# A nanobody interface with a phage head closure protein

## The starting design

The starting design is a nanobody (VHH) of 125 residues, set against a phage head closure protein from Massilia. All structures and outcomes here are computed rather than measured, so real binding may differ.

Target sequence: MMNDRITLQRPGPGAGKLRAADAWVKVTEVWAKVLFPSGIEVVRAGTEVSIVKCSVRIRARRDIDTSWCVMFKGKAYDVESALPDTKDSQFMFLVCKGVS

Starting nanobody sequence: QVQLVESGGGSVQAGGSLRLSCAASGQTFNVIQLGWFRQAPGKEREGVAALTRFSGRTYYADSVKGRFTVSLDNAKNTVYLQMNSLKPEDTALYYCAAIKVDDGDSSSSGTYTYWGQGTQVTVSA

A model of the two together, with the target as the first chain:
Amino acid sequence: MMNDRITLQRPGPGAGKLRAADAWVKVTEVWAKVLFPSGIEVVRAGTEVSIVKCSVRIRARRDIDTSWCVMFKGKAYDVESALPDTKDSQFMFLVCKGVS
Amino acid sequence: QVQLVESGGGSVQAGGSLRLSCAASGQTFNVIQLGWFRQAPGKEREGVAALTRFSGRTYYADSVKGRFTVSLDNAKNTVYLQMNSLKPEDTALYYCAAIKVDDGDSSSSGTYTYWGQGTQVTVSA
Repeated sequence: MMNDRITLQRPGPGAGKLRAADAWVKVTEVWAKVLFPSGIEVVRAGTEVSIVKCSVRIRARRDIDTSWCVMFKGKAYDVESALPDTKDSQFMFLVCKGVS
Repeated sequence: QVQLVESGGGSVQAGGSLRLSCAASGQTFNVIQLGWFRQAPGKEREGVAALTRFSGRTYYADSVKGRFTVSLDNAKNTVYLQMNSLKPEDTALYYCAAIKVDDGDSSSSGTYTYWGQGTQVTVSA
């Protein structure tokens, strides 16, 4: 059951040209299943943060690549890979990386 | 509320090297990209290099490819610009900038909205 809401964003027209504007573009919001399959969190004083991965299952689409990011519950996660769901071709998984 | 503080600027002779640092602090969890910009006297500000925070994708201006390297230490929230084989035309005020992404309206785009005060790099012939 996909009960999570995420926003998909991609590099915009300014990204490769190193412009100050339009480096990222909001594409759409979709329903998803977001899982944090291993969430070991290291917290220290100062600037140290924990880097975590998550698996984001969405309905299949062909336009996502590893330059995109996912916004979920106010946090940004970079897409590391976009993989088909081998058990159900209507869906796909995004393996994402961000901070917890 | 992201603060960016640059350091490492200075004067060097042509062919020399410098390493710039930019420490990010505050609410940095939605910072997804950091970049370096520069502005020479009488010129428009231009992008130099940028790096996506978690995936590590890099972008370089053609004028610096092969000479400059951008990198990030996520544990310290610090982005670096290693500048090698410096030329007099690299003389400029160098700024660190960050993109913080939120769930604004659908037409909103990631824009560098947080900027440091700049650090001067001077390359003499």

Numbering runs sequentially along each chain and follows no antibody scheme. The binder's I32, Q33 and I99 gather around target W24. In CDR3, G110 and Y112 form backbone hydrogen bonds with the target stretch from A20 to W24, while framework residues F37 and W115 cover target A20. In CDR1, F29 and N30 meet target G74 to A76. In CDR2, F54 and S55 sit at target D78, and Y59 lies along target A15, G16 and L18.

## Around target W24 and K26

The first variant changes Q to H at position 33 in CDR1, where the glutamine hydrogen bonds to target W24. Predicted affinity is essentially unchanged, so the start remains the working design. H33 loses that bond and only grazes target A15 and A23, and binder F54 loses its contact with target I51 and its backbone bond to target D78. New packing of binder T52 on target W24 and binder I99 on target A23 may compensate.

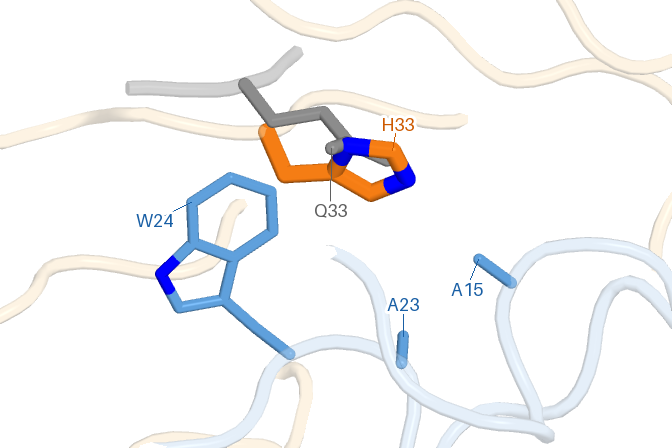
Q to H at position 33, with the old side chain in gray, the new one in orange, and target A15, A23 and W24 in blue. Each close-up shows one of several predicted models, with close polar atoms joined by dashes; some don't hold up in repeat predictions, and the text doesn't count them.

In CDR3, S to T at position 106 alters a residue that only brushes target K26. The calculation favors neither version, and serine stays. Threonine is just as peripheral, which probably explains the indifference, although binder I99 and D103 lose their packing on target W24 and M71, respectively.

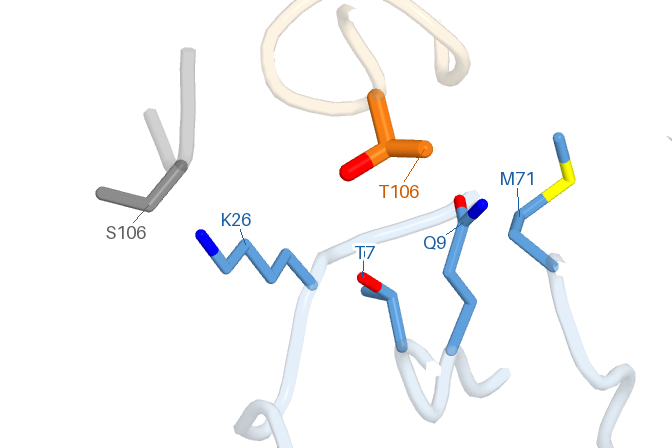
S to T at position 106 with target Q9, K26 and M71, the old binder overlaid on the new pose.

Another variant combines D to E at position 103, D to T at 105, S to V at 106 and T to E at 111. Binder D103 rests on target M71 and T111 on target A21, while the other two skim target K26. The combination is predicted to bind worse. E103 moves to target G74, and the rest keep their partners. These small differences do not explain the decline or single out a change.

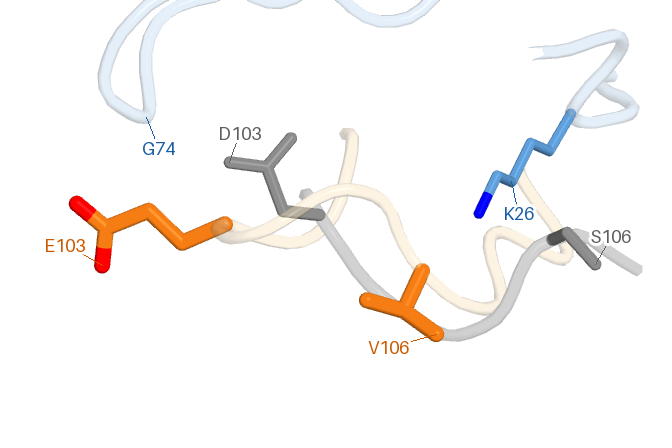
D to E at position 103 and S to V at 106 near target K26 and G74, the old binder overlaid on the new pose.

G to Y at position 110 places a ring on a residue whose backbone hydrogen bonds to the backbone of target A23 and W24. Predicted affinity falls. Tyrosine lies against target Q9 and W24, but the bond to A23 disappears and the nanobody shifts. Binder R57 and S108 gain hydrogen bonds, while F29, N30 and Y59 lose contacts. Making room for the ring probably costs more than its packing returns.

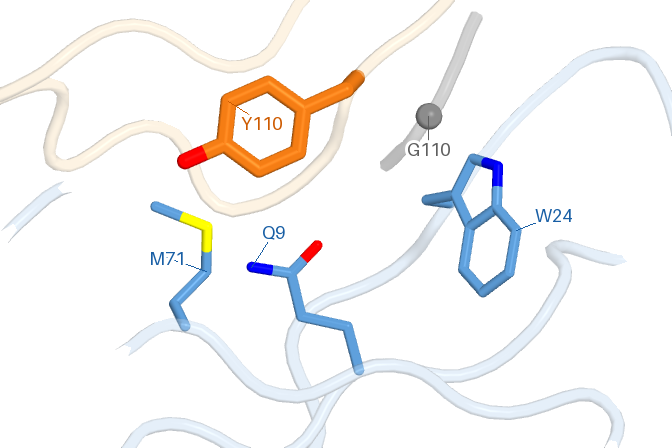
G to Y at position 110 beside target Q9, W24 and M71.

## CDR2 at target D78 and CDR3 along target A20 to W24

One variant changes T to S at position 52, S to K at 55, G to D at 104 and G to D at 110. Binder T52 lightly touches target W24 and D78, and G104 grazes target K26. The binder's backbone bonds to target D78 at S55, and to target A23 and W24 at G110. This set is strongly disfavored by the calculation, and no reliable complex emerges. Aspartate at 110 may disrupt the backbone pairing, but its effect is not isolated.

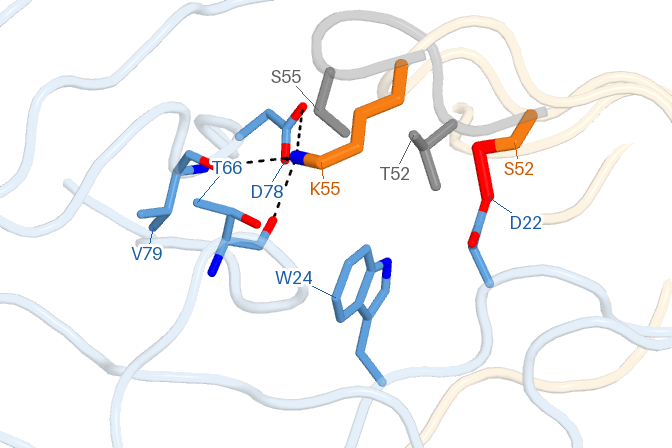
S to K at position 55 and T to S at 52, with target W24, T66, D78 and V79.

Within CDR3, S to D at position 106 accompanies S to A at 109, G to S at 110 and T to V at 113. Beside the backbone pairing of G110, binder S106 skims target K26, S109 skims target W24 and V25, and T113 has no lasting contact. The variant is computed to be unfavorable. S110 touches target W24 without the backbone bonds, and binder N30 loses its bond to target A76. The lost pairing is a plausible cause, though the other changes may contribute.

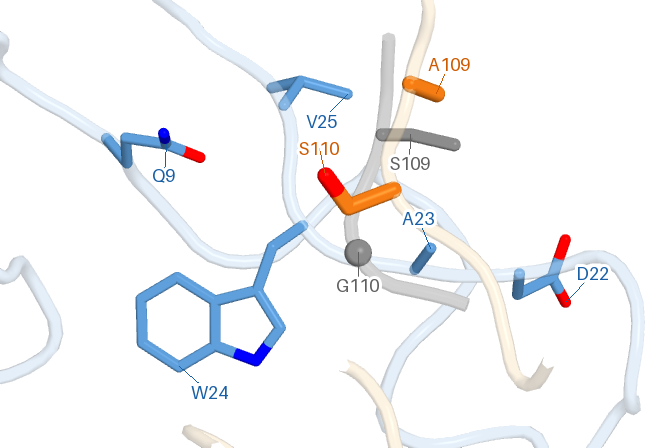
G to S at position 110 and S to A at 109, beside target Q9 and D22 to V25.

S to D at position 109 introduces a charge where serine makes only glancing contact with target W24 and V25. Predicted affinity falls sharply. The nanobody can no longer be placed with confidence. The carboxylate may be repelled by nearby target D22 or may distort the loop leading into binder G110, but the original light contacts do not settle this.

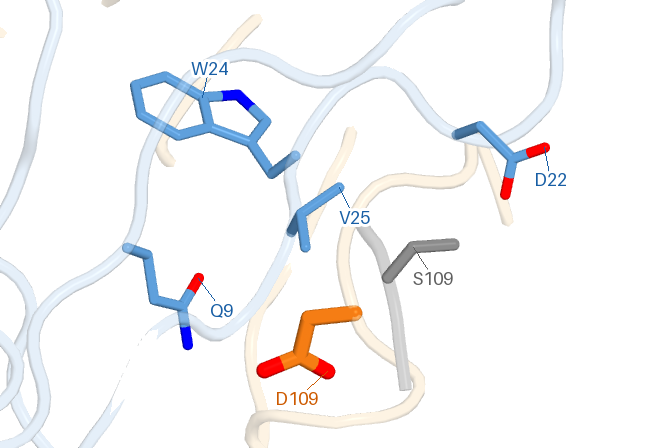
S to D at position 109, overlaid on the earlier pose near target D22, W24 and V25.

F to E at position 54 is combined with R to S at 57, V to N at 101 and S to L at 108. The F54 ring lies among target I51, D78, K97, G98 and V99. Binder R57 bonds to target T66 and touches S67, while binder V101 rests on target M71 and S108 grazes target W24. The variant is predicted to bind far worse, with no dependable binding geometry. Making two hydrophobic contact residues polar is a likely burden, especially with a new acid near target D78.

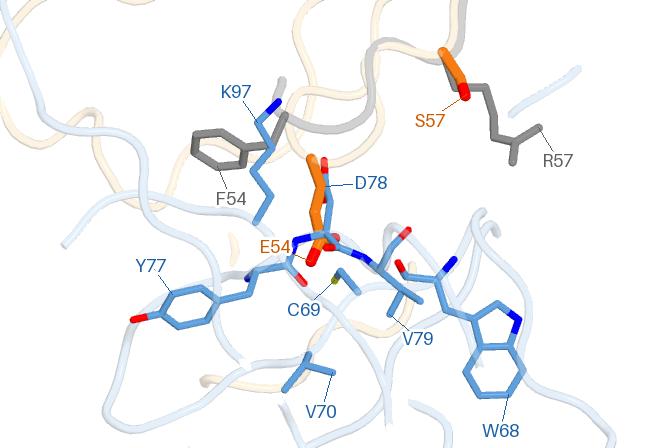
F to E at position 54 and R to S at 57, overlaid on the earlier pose with target W68, Y77, D78 and K97.

A related variant changes F to H at position 29, F to D at 54, S to N at 55 and R to Y at 57. These residues meet target K75, the patch around G98, D78 and T66, respectively. The calculation strongly disfavors it and leaves its placement uncertain. Aspartate at 54 would remove the ring and bring like charges together at target D78, although the four effects cannot be separated.

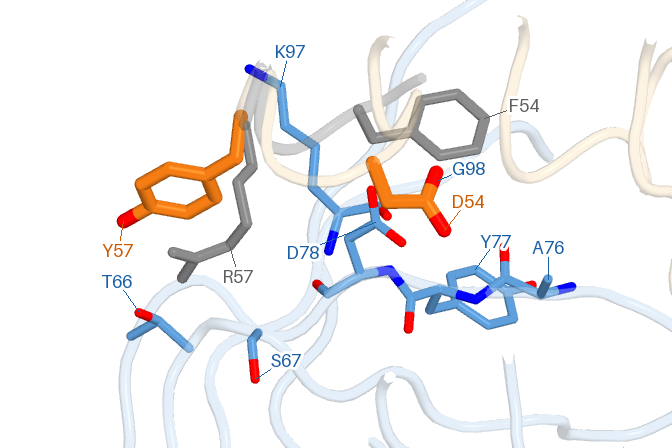
F to D at position 54 and R to Y at 57, overlaid on the earlier pose with target T66, D78, K97 and G98.

T to I at position 111 replaces the hydroxyl with an ethyl group on a residue resting against target A21. This is computed to be highly unfavorable. No trustworthy structure shows why. A bulkier side chain that branches right beside the backbone may fit poorly between binder G110 and Y112, both of which pair with the target's backbone.

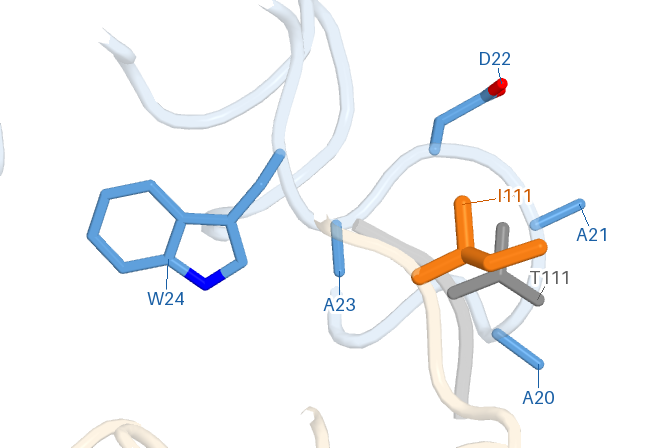
T to I at position 111 alongside target A20 to W24.

S to N at position 55 comes with D to G at 105, S to T at 106 and G to D at 110. Binder S55 and G110 make backbone bonds to target D78 and to target A23 and W24, respectively, and the other two brush target K26. Predicted affinity falls steeply, and the complex is poorly defined. Since the change at 106 is neutral alone, suspicion rests on the others, particularly the loss of G110.

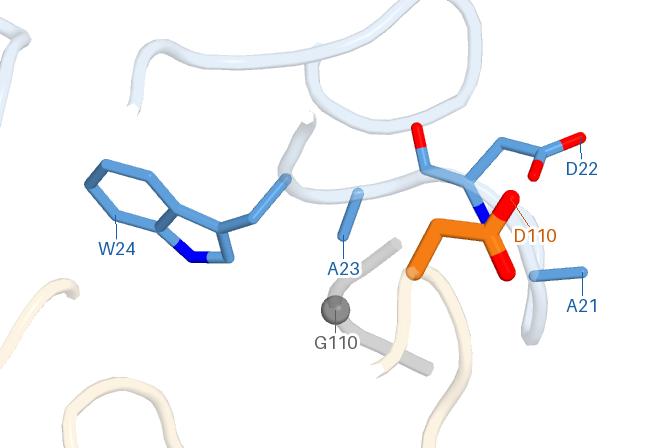
G to D at position 110, overlaid on the earlier pose beside target A21 to W24.

F to G at position 54 removes the ring that lies against target I51, D78 and K97 to V99. The variant is predicted to bind much worse and finds no convincing orientation. Because this change stands alone, it suggests that the ring anchors CDR2, although glycine may also loosen the loop.

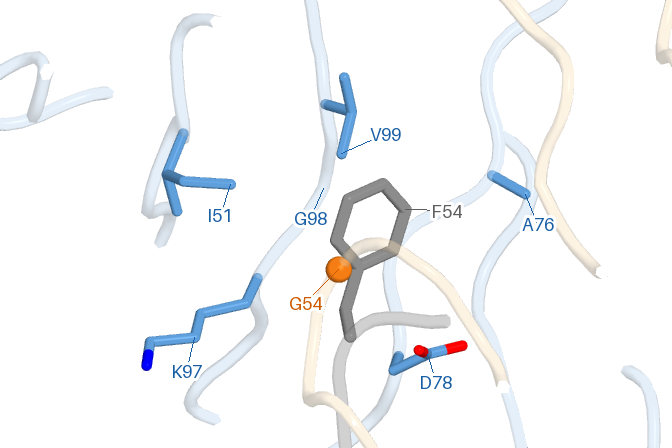
F to G at position 54 among target I51, D78, K97, G98 and V99.

T to L at position 52 is joined by F to I at 54, I to Q at 99 and G to H at 110. Binder T52 grazes target W24 and D78, F54 covers the patch around target G98, and I99 and G110 both engage target W24. The set is heavily disfavored by the calculation, leaving no reliable contacts to inspect. Isoleucine may be a poor substitute for a flat ring, but crowding at 110 or polarity at 99 could matter as much.

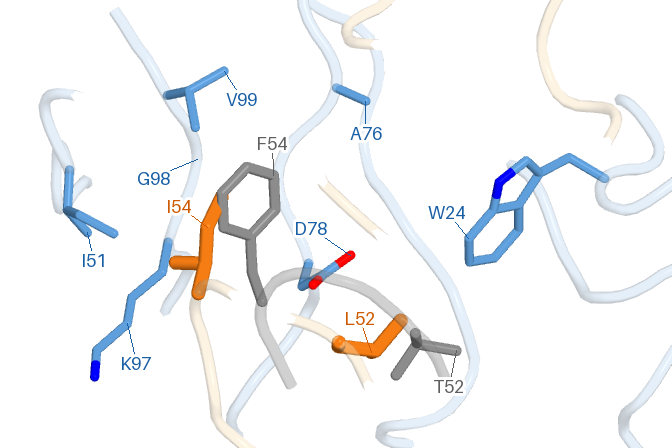
F to I at position 54 and T to L at 52, with target W24, I51, D78 and G98.

## The target face from T66 to V79 and the interface rim

V to L at position 101 lengthens a CDR3 side chain that touches target M71. Predicted affinity rises, and this variant becomes the working design. Leucine reaches target W24 as well as M71, and binder I32 gains contact with target A76. Binder D103 leaves target M71, and G110 loses its bond to target W24. Fuller hydrophobic packing between the methionine and tryptophan appears to outweigh those losses.

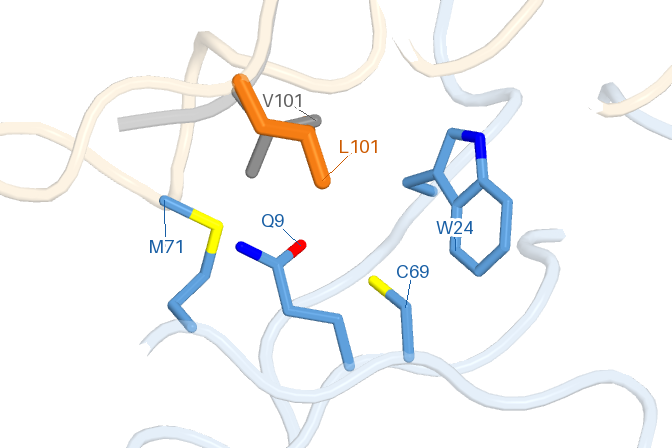
V to L at position 101 with target Q9, W24, C69 and M71.

N to Y at position 30 replaces a CDR1 residue that hydrogen bonds to the backbone of target G74 and A76 and leans on K75. The variant is predicted to bind far worse than the working design, and its position on the target is unresolved. A compact amide can both donate and accept hydrogen bonds at an exposed backbone, an arrangement that tyrosine is probably too large to reproduce.

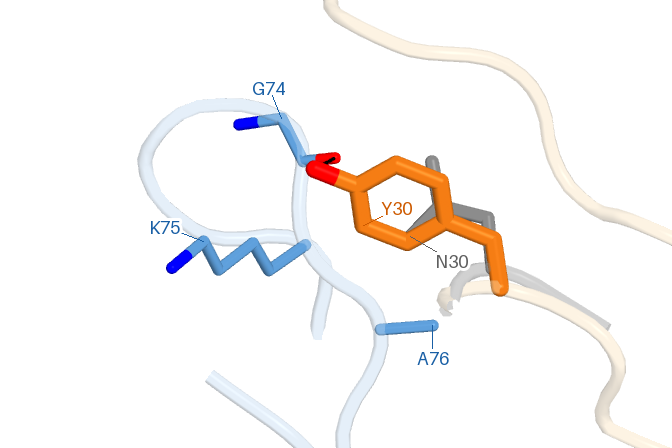
N to Y at position 30 beside target G74, K75 and A76.

T to M at position 111 returns to the contact with target A21. Predicted affinity holds about level, and the working design keeps threonine. Methionine maintains that contact, binder G110 regains its bond to target W24, and binder N74 leaves target I51. An unbranched, flexible chain may avoid the crowding proposed for isoleucine, though the two are tested in slightly different designs.

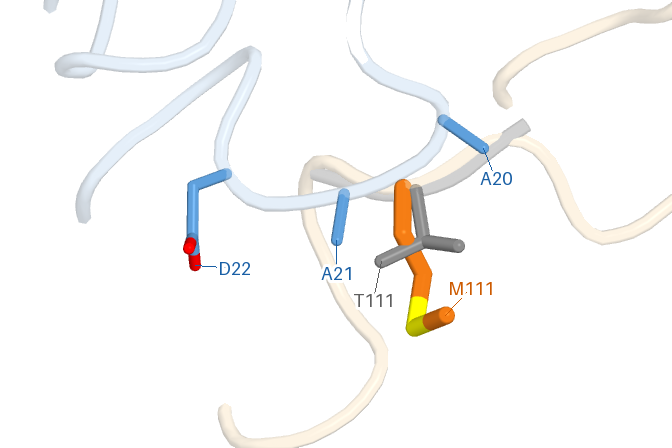
T to M at position 111 next to target A20, A21 and D22.

F to S at position 29 is combined with S to K at 55, T to M at 111 and T to N at 113. Beforehand, binder F29 touches target K75, S55 touches and bonds to target D78, T111 meets target A21, and T113 has no stable partner. The set is favored by the calculation, and all four changes join L101 in the working design.

Binder K55 forms a salt bridge with target D78 and hydrogen bonds to the backbone of target T66 and V79. Binder S29 now touches target V99, M111 stays on target A21, and N113 remains free. Binder G110 recovers its bond to target W24, while I32 leaves target A76 and F54 loses target K97 and its backbone bond to D78. An ammonium group suits a site lined by a carboxylate and backbone carbonyls, so lysine plausibly contributes. However, it is never tested alone and also appears in the strongly disfavored set containing D104 and D110, so the gain belongs to the combination.

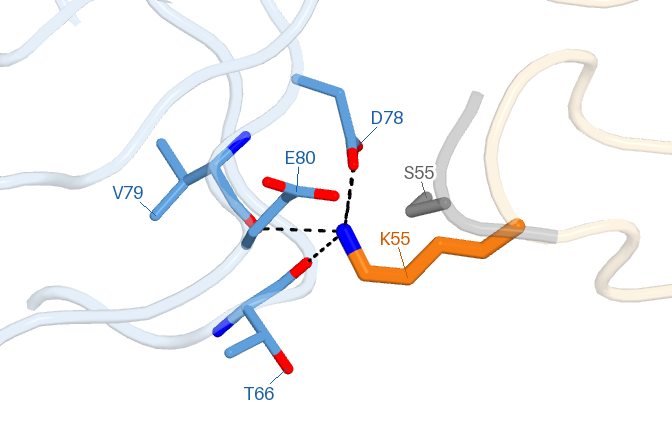
S to K at position 55 with target T66, D78, V79 and E80.

G to D at position 104 adds an acid at a CDR3 site with no persistent target contact. The change is computed to be neutral and is not kept. Aspartate likewise finds no partner, which suggests that it was not the main problem in the earlier combination containing it.

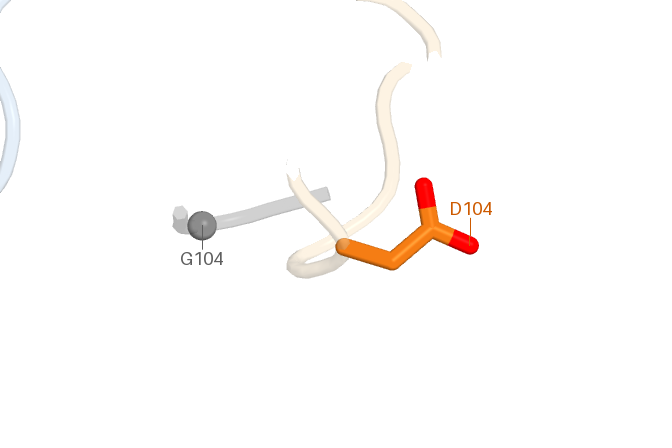
G to D at position 104, the old binder overlaid on the new pose, with no target residue close enough to draw.

T to L at position 28 alters a CDR1 residue that has no regular contact with the target. The variant is predicted to bind better and becomes the working design. Leucine also stays clear of the target, and the only contact difference is the loss of a backbone bond between binder G110 and target D22. The contacts do not explain the gain, though an effect on the shape of CDR1 is possible.

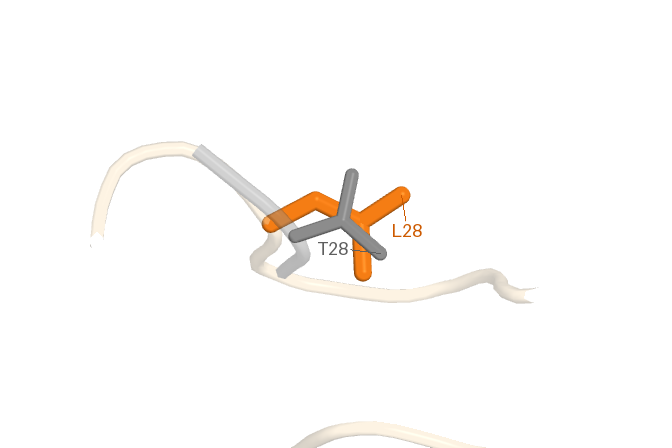
T to L at position 28, with no target residue near enough to show.

## The interface as a whole

The best design carries T to L at position 28, F to S at 29, S to K at 55, V to L at 101, T to M at 111 and T to N at 113. It is predicted to bind far better than the start, and its interface is modelled with confidence.

Final nanobody sequence: QVQLVESGGGSVQAGGSLRLSCAASGQLSNVIQLGWFRQAPGKEREGVAALTRFKGRTYYADSVKGRFTVSLDNAKNTVYLQMNSLKPEDTALYYCAAIKLDDGDSSSSGMYNYWGQGTQVTVSA

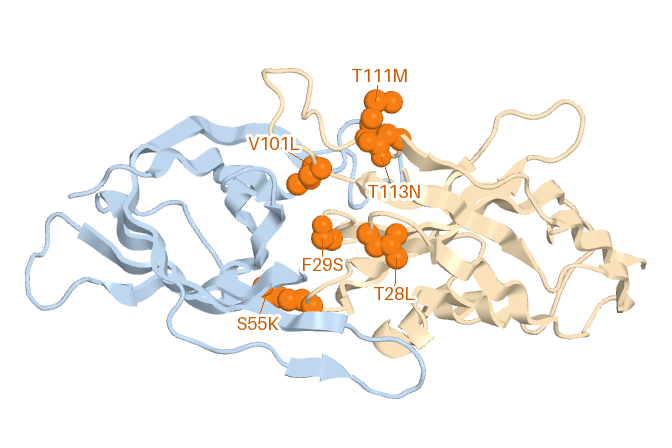
The whole final complex, with the target in pale blue, the binder in pale orange, and side chains that differ from the start as orange spheres.

The predictions favor a binder whose CDR3 backbone pairs with target A20, A23 and W24 through positions 110 and 112, with glycine at 110. They favor leucine at 101, which ends up against target Q9 and M71, a phenylalanine ring at 54 over target D78 and G98, and the small amide of N30 at the backbone of target G74 and A76. Lysine at 55 suits the site around target D78, with support only as part of a combination, and leucine at 28 is favored without direct contact. Binder I32, F37, Y59 and W115 supply further packing, but alternatives there are untested.

The calculation tolerates histidine at 33, aspartate at 104, threonine at 106 and methionine at 111. It disfavors every variant that replaces F54 or G110, and it argues for avoiding tyrosine at 30, aspartate at 109 and isoleucine at 111.